User: What is the target?

Model: It is a DUF6970 domain-containing protein from Bacteroidota, possibly just one domain of it.

User: These are the sequences.

Target: MKLIIGLLACSLALMSCSDIDPDAPDCIKHSIRGFRSTTACDEGANVKEYLFQNQLVYVFDPGTCGADMTSEVMDEGCETLGYLGGIAGNTIINGDSFSGADYQRTIWKN

Starting minibinder: SDARGERVQAALRELVEREDLPERLRPFVREVLAQGGSPRERLEALKRLFAGLSSRDRAAFLRASSPDVRAALA

This is the structural model for those sequences.
């Protein structure tokens, strides 16, 4: 009788924090791959999905490894809507305060 | 407006039949499709009924929707 013990070892890593949510838009997943290798801090970076102005938007938070960092906000087609934070502490995206945005899920984090 | 309304209706008819649509959203899509009136009036009904969904369900519906439906709601 063959034992399938070797297959069980491969299922332990299903929820790795470094994995990109496979259900995110393809262009967002592509943007994350570039972001994590160029702009994102080594720790504390993430990409989160929000409902904002009746659409899904994606906030690219690089973390806190630098002064006055900004978080780029993209729509589901990867068009940039604006940037949060920076020296001015901007909270306005596409004409409205982002403080009203509803968090949905984390697409990626390191 | 009438052309957009017709594309949205066609997209919703396809959506309600998809097996991967979350089952909790299927009654919502059926309710939208049950609205009468012109293509424009049905588009306005979609917007009204969508606004009545929870944040979680609005997001789930947008994820499942075609570009035409998403554009109509933005």
């Amino acid at each position: 009788m063959k034992l399938i013990i070797g297959l069980l070892a491969c299922s332990l890593a299903l929820m790795s924090c470094s994995d990109i949510d496979p259900d995110a838009p393809d262009c967002i997943k592509h943007s994350i791959r570039g972001f994590r290798s160029t702009t994102a801090c080594d720790e504390g970076a993430n990409v989160k999905e929000y409902l904002f102005q009746n659409q899904l938007v994606y906030v690219f938070d690089p973390g806190t490894c630098g002064a006055d960092m900004t978080s780029e906000v993209m729509d589901e087609g990867c068009e940039t809507l604006g940037y949060l934070g920076g020296i001015a502490g901007n909270t306005i995206i596409n004409g409205d305060s982002f403080s009203g945005a509803d968090y949905q899920r984390t697409i990626w984090k390191n | 407006s009438d052309a957009r309304g017709e594309r949205v209706q066609a997209a919703l008819r396809e959506l309600v039949e998809r097996e991967d649509l979350p089952e909790r959203l299927r009654p919502f899509v059926r309710e939208v499709l049950a609205q009468g009136g012109s293509p424009r009036e049905r588009l306005e009904a979609l917007k009204r009924l969508f606004a009545g969904l929870s944040s979680r369900d609005r997001a789930a519906f947008l994820r499942a929707s075609s570009p035409d439906v998403r554009a109509a709601l933005a």

Where does the binder sit?

Model: Mainly its fourth and fifth helices lie against the target's strand residues Glu49, Leu51, Gln55, Leu56, Asp102, Gln104 and Arg105, and loop residues Gln53, Asn54 and Glu76. All structures and binding outcomes here are predictions, with no affinity measurements behind them. Each round changes the template, meaning the best binder so far.

User: The first round makes S55D, R56F, L62K and L73M. In helix 4, Ser55 hydrogen-bonds to target Asp102 and Gln104, Arg56 grazes Gln104, and Leu62 rests on Gln55 and Leu56. Leu73's backbone bonds to target Asn54. What is the expected effect?

Model: They are expected to diminish binding greatly, and no reliable pose emerges. Aspartate may repel target Asp102, and lysine puts charge on a greasy contact, but neither is tested alone.

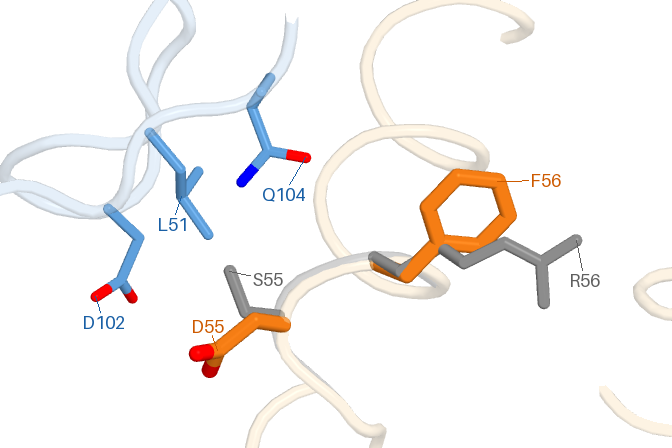
S55D and R56F on the earlier pose near target Leu51, Asp102 and Gln104, with old side chains gray, new ones orange and target residues blue. The close-ups each come from a single predicted structure, whose polar contacts are dashed; the text counts only contacts that most of the models share.

User: Next come F50D, R56E, L62I and R70Y. Phe50, in helix 3, touches target Asn54, and Arg70, in helix 5, forms a salt bridge with target Glu76. Is predicted binding enhanced?

Model: No, it is sharply diminished, with no dependable placement. Tyrosine cannot keep the salt bridge, which may be part of the cause.

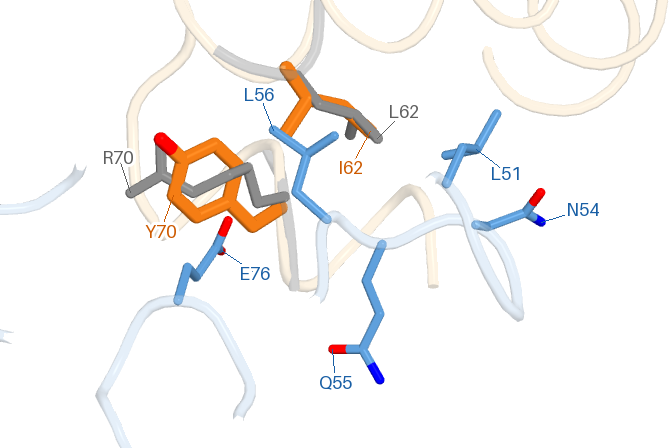
L62I and R70Y on the earlier pose, with target Gln55, Leu56 and Glu76.

User: Take R58Y, R63K, R70N and A74G. In helix 4, Arg58 lies on target Leu51 and pairs with Asp102, while Arg63 pairs with target Glu49 and lies against Leu56 and Arg105. Ala74, at the tail, brushes target Gln53 and Asn54. Do these hurt or help?

Model: They hurt badly in the prediction, leaving the pose uncertain. All three arginines that form salt bridges are replaced together, so the blame cannot be divided.

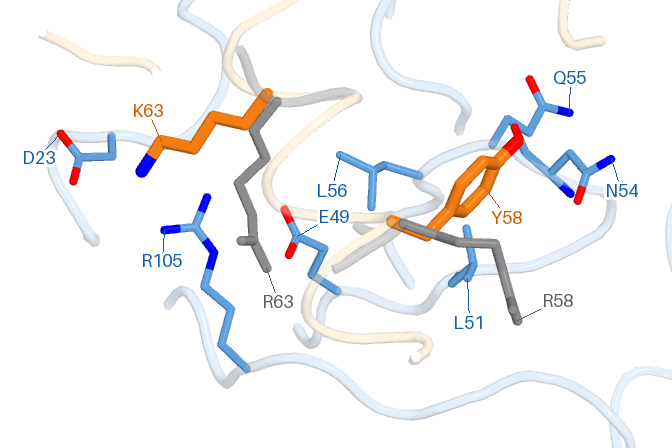
R63K and R58Y on the earlier pose, with target Glu49, Leu51, Leu56 and Arg105.

User: What should I expect from F50I, A59V, L62I and R70P? Ala59, in helix 4, sits against target Gln104.

Model: Much weaker predicted binding, without a trustworthy pose. Valine and isoleucine branch close to the backbone and may fit poorly, while proline removes the positive charge and could distort helix 5.

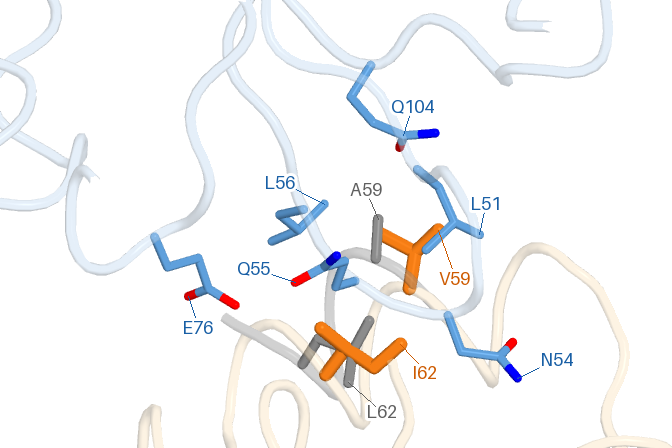
L62I and A59V near target Gln55, Leu56 and Gln104.

User: Do F50M, S55T, R63E and R70Y enhance binding? They replace side chains facing target Asn54, Asp102, Glu49 and Glu76, respectively.

Model: No, modelled binding falls steeply and the binder finds no settled position. Glutamate at 63 would face target Glu49, a plausible repulsion, though three other changes accompany it.

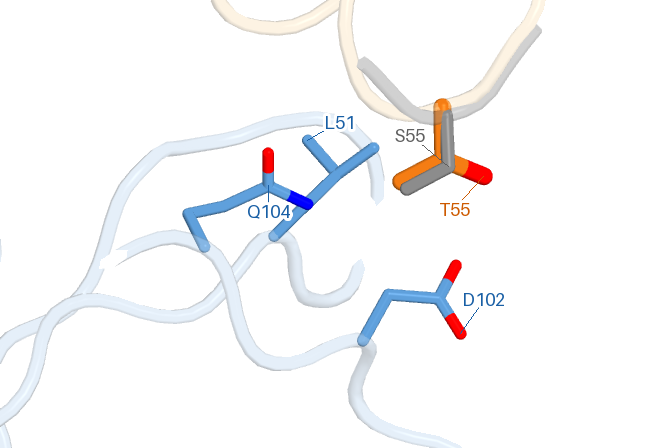
S55T on the earlier pose, with target Leu51, Asp102 and Gln104.

User: Does S38D hurt or help? Ser38 is in a binder loop with no lasting target contact.

Model: It is predicted to hurt. Asp38 makes no steady contact either. The backbone bond from binder Leu73 to target Asn54 disappears, but the contacts offer no clear link to this change.

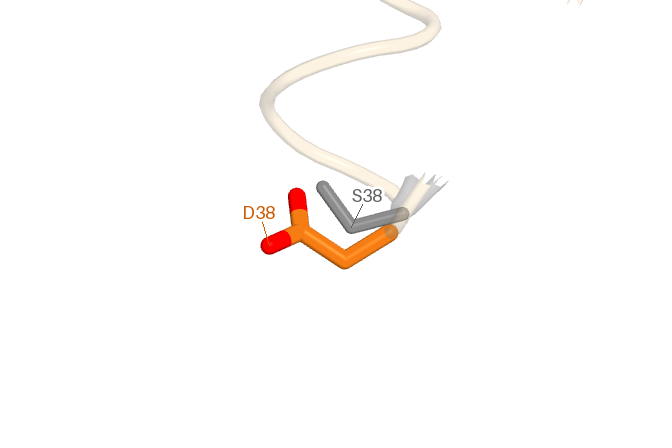
S38D, with no target residue near enough to draw.

User: What is the expected effect of R56E alone, where arginine only grazes target Gln104?

Model: It is expected to have essentially no effect. Glutamate grazes the same residue, so this position seems to tolerate either charge. Leu73's backbone bond vanishes here too, suggesting that its loss alone does not explain the S38D result.

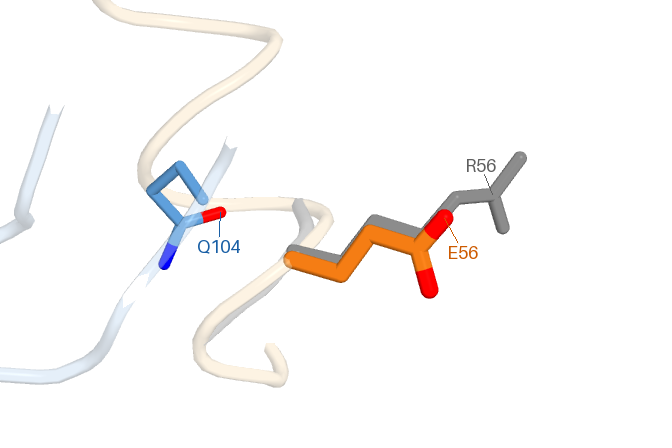
R56E beside target Gln104.

User: Is binding enhanced by R70K, at the salt bridge with target Glu76?

Model: Yes, it is predicted to be enhanced, and R70K enters the template. Lys70 keeps both the salt bridge and the close contact. Its slimmer tip may fit more comfortably, though the contacts themselves do not distinguish the two residues.

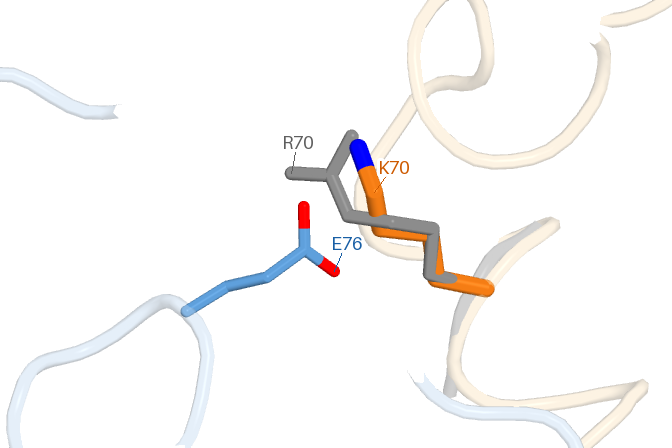
R70K beside target Glu76.

User: Say whether R18S, D57E, A59L and R63Y hurt or help. Arg18, in a loop, and Asp57, in helix 4, have no steady partners; Ala59 meets target Gln104, and Arg63 pairs with Glu49.

Model: They hurt computed binding severely, and no convincing pose remains. Leucine may crowd the space alanine occupied, and tyrosine gives up the salt bridge.

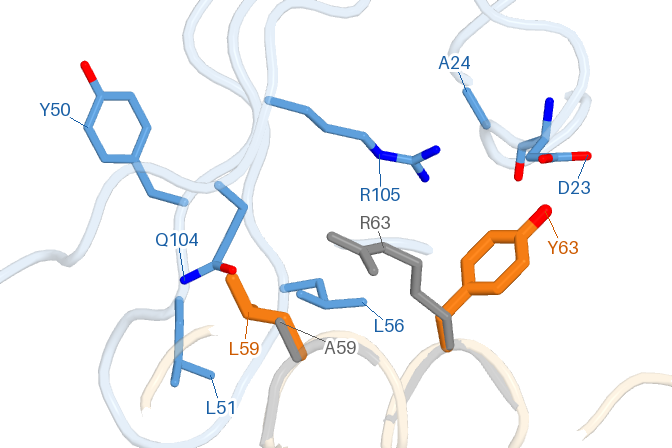
R63Y and A59L on the earlier pose, with target Leu56, Gln104 and Arg105.

User: What about R63Q alone? Arg63 pairs with target Glu49 and touches Leu56, but also lies near the like-charged Arg105.

Model: It is expected to diminish binding drastically, with no reliable pose. This isolates position 63: neutral, shorter glutamine cannot stand in for arginine. The salt bridge and long side chain probably outweigh any repulsion from target Arg105. The lysine variant kept the charge and also fared badly, but had other changes.

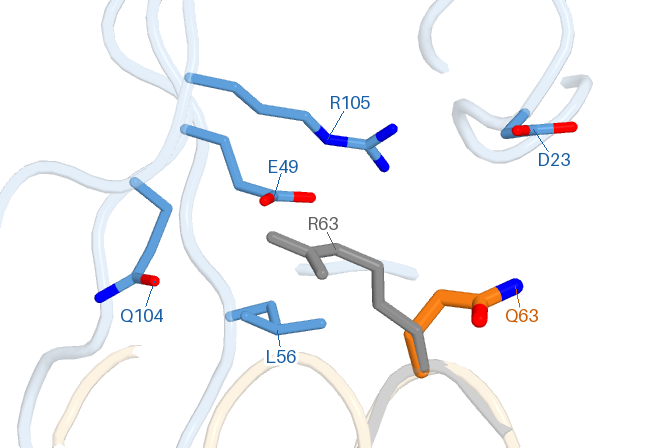
R63Q on the earlier pose, with target Glu49, Leu56 and Arg105.

User: Does S55H enhance binding? Ser55 hydrogen-bonds to both Asp102 and Gln104 of the target.

Model: No, predicted binding is greatly diminished. His55 still bonds to target Asp102 and now touches Leu51, but loses the bond to Gln104. A small hydroxyl side chain probably serves both partners in a way the bulky ring cannot.

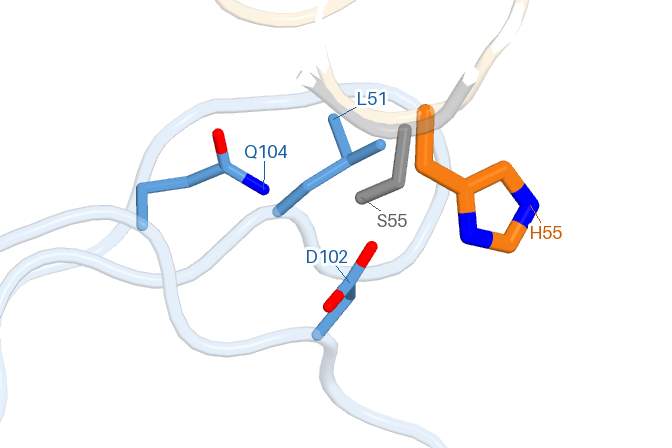
S55H among target Leu51, Asp102 and Gln104.

User: Does L73R hurt or help? Leu73, in helix 5, bonds to target Asn54 through its backbone.

Model: It hurts heavily in the model, and the binder adopts a different pose. Arg73 bonds to the backbone of target Ala40 and pairs with Asp42. The added charge may favor this other arrangement, so a new salt bridge need not mean an improvement.

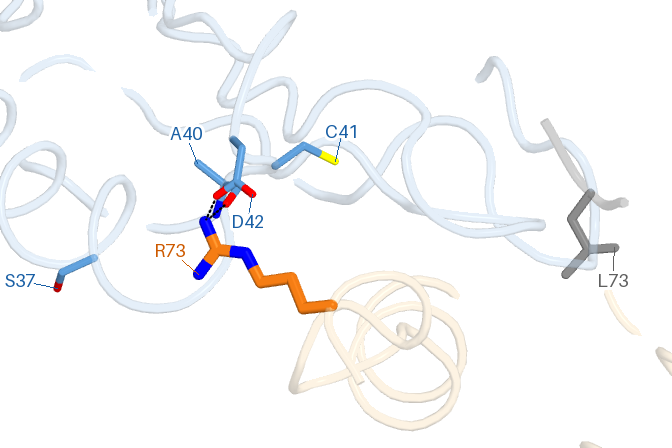
L73R with the old binder overlaid on the variant's pose, near target Ala40 and Asp42.

User: Now R4E, L21D, R56E and K70R. Arg4, in helix 1, and Leu21, in a loop, lack steady target contacts. Arg56 skims target Gln104, and Lys70 pairs with Glu76. What is expected?

Model: A large drop in predicted binding. The changed positions keep their contact patterns, but binder Arg63 no longer rests on target Leu56. Undoing R70K may contribute, and aspartate at 21 could unsettle the binder's fold; neither explanation is certain.

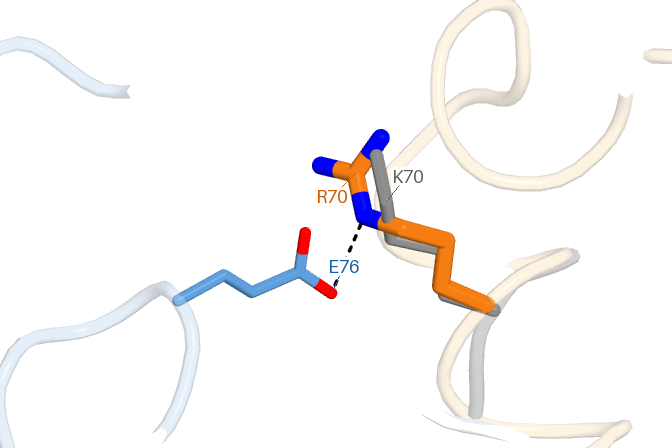
K70R beside target Glu76.

User: Is binding enhanced by F50Q, R58Q, A59G and L62Q? In this template, Phe50 only brushes target Asn54, Arg58 rests on Leu51, Ala59 on Gln104, and Leu62 on Gln55 and Leu56.

Model: No, it is predicted to be far weaker, with the placement unresolved. Together these changes probably strip away nonpolar contact, and glycine may loosen helix 4.

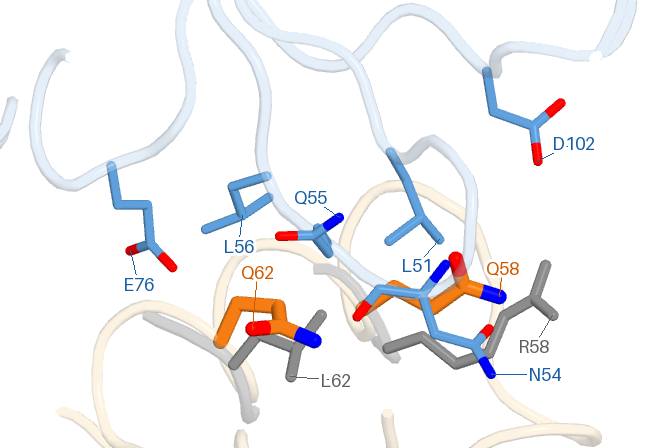
L62Q and R58Q on the earlier pose, with target Leu51, Gln55, Leu56 and Asp102.

User: Does R58K hurt or help? Arg58 lies on target Leu51, though its initial salt bridge with Asp102 is absent in this template.

Model: It is predicted to help, and R58K joins R70K in the template. Lys58 also lies on target Leu51. Its hydrocarbon stem may supply that contact without arginine's broad head, but no new interaction accounts for the gain.

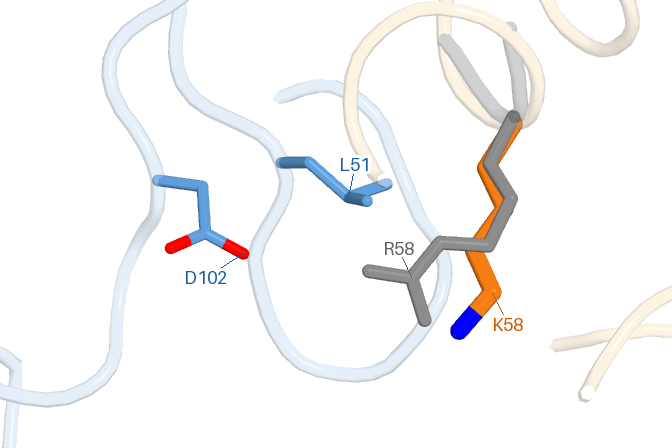
R58K near target Leu51 and Asp102.

User: What is the expected effect of A71R? Ala71 is in helix 5, without a steady target partner.

Model: Essentially none is expected, and the template stays unchanged. Arg71 finds no partner either, so it presumably faces solvent.

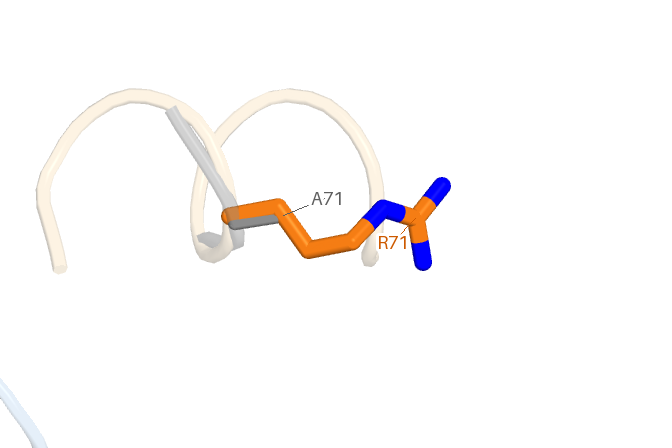
A71R, with no target residue within drawing range.

User: Do R4E, R30E, R56E and A74Q enhance binding? Arg4 and Arg30, in helices 1 and 2, have no lasting target contact. Arg56 grazes target Gln104, and Ala74 brushes Gln53 and Asn54.

Model: Yes, predicted binding is enhanced, and all four are carried forward. Gln74 hydrogen-bonds to target Gln55 and nestles against it, while the glutamates add no contacts. The longer polar side chain is a plausible cause, but the shift in overall charge could also matter.

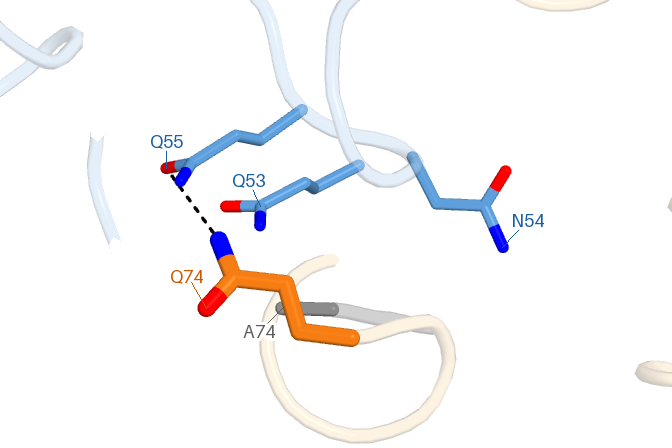
A74Q near target Gln53, Asn54 and Gln55.

User: Which design is best overall?

Model: This latest template, carrying R4E, R30E, R56E, R58K, R70K and A74Q. It is predicted to bind far better than the start, with a confidently modelled interface.

Its sequence is: SDAEGERVQAALRELVEREDLPERLRPFVEEVLAQGGSPRERLEALKRLFAGLSSEDKAAFLRASSPDVKAALQ

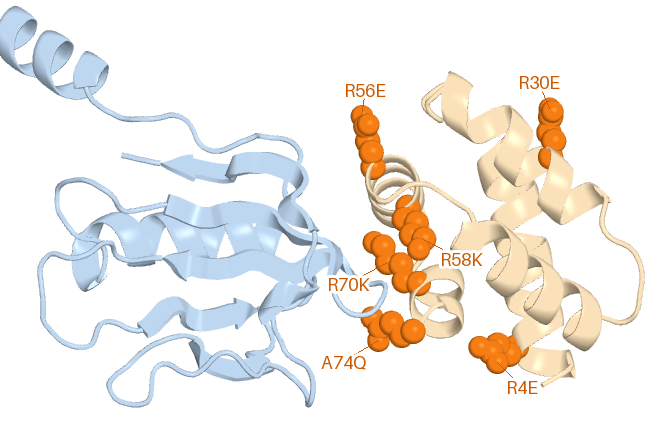
The whole final complex, with the target pale blue, the binder pale orange and side chains that differ from the start as orange spheres.

User: What does this target want from a binder?

Model: The predictions favor a helix 4 with small, polar Ser55 between target Asp102 and Gln104, and long, positive Arg63 pairing with target Glu49 and resting on Leu56. They prefer lysine to arginine at binder position 58, against target Leu51, and at 70, against target Glu76.

The best design also keeps compact Ala59 on target Gln104, nonpolar Leu62 on target Gln55 and Leu56, and Phe50 on target Asn54, and adds Gln74 to bond with target Gln55. Those four binder positions are changed only in groups, so their individual needs are less certain. Binder positions 56 and 71 appear tolerant.

The predictions argue against neutral glutamine at 63, bulky histidine at 55, aspartate at 38, arginine in place of Leu73, and replacing several of the core contact residues at once.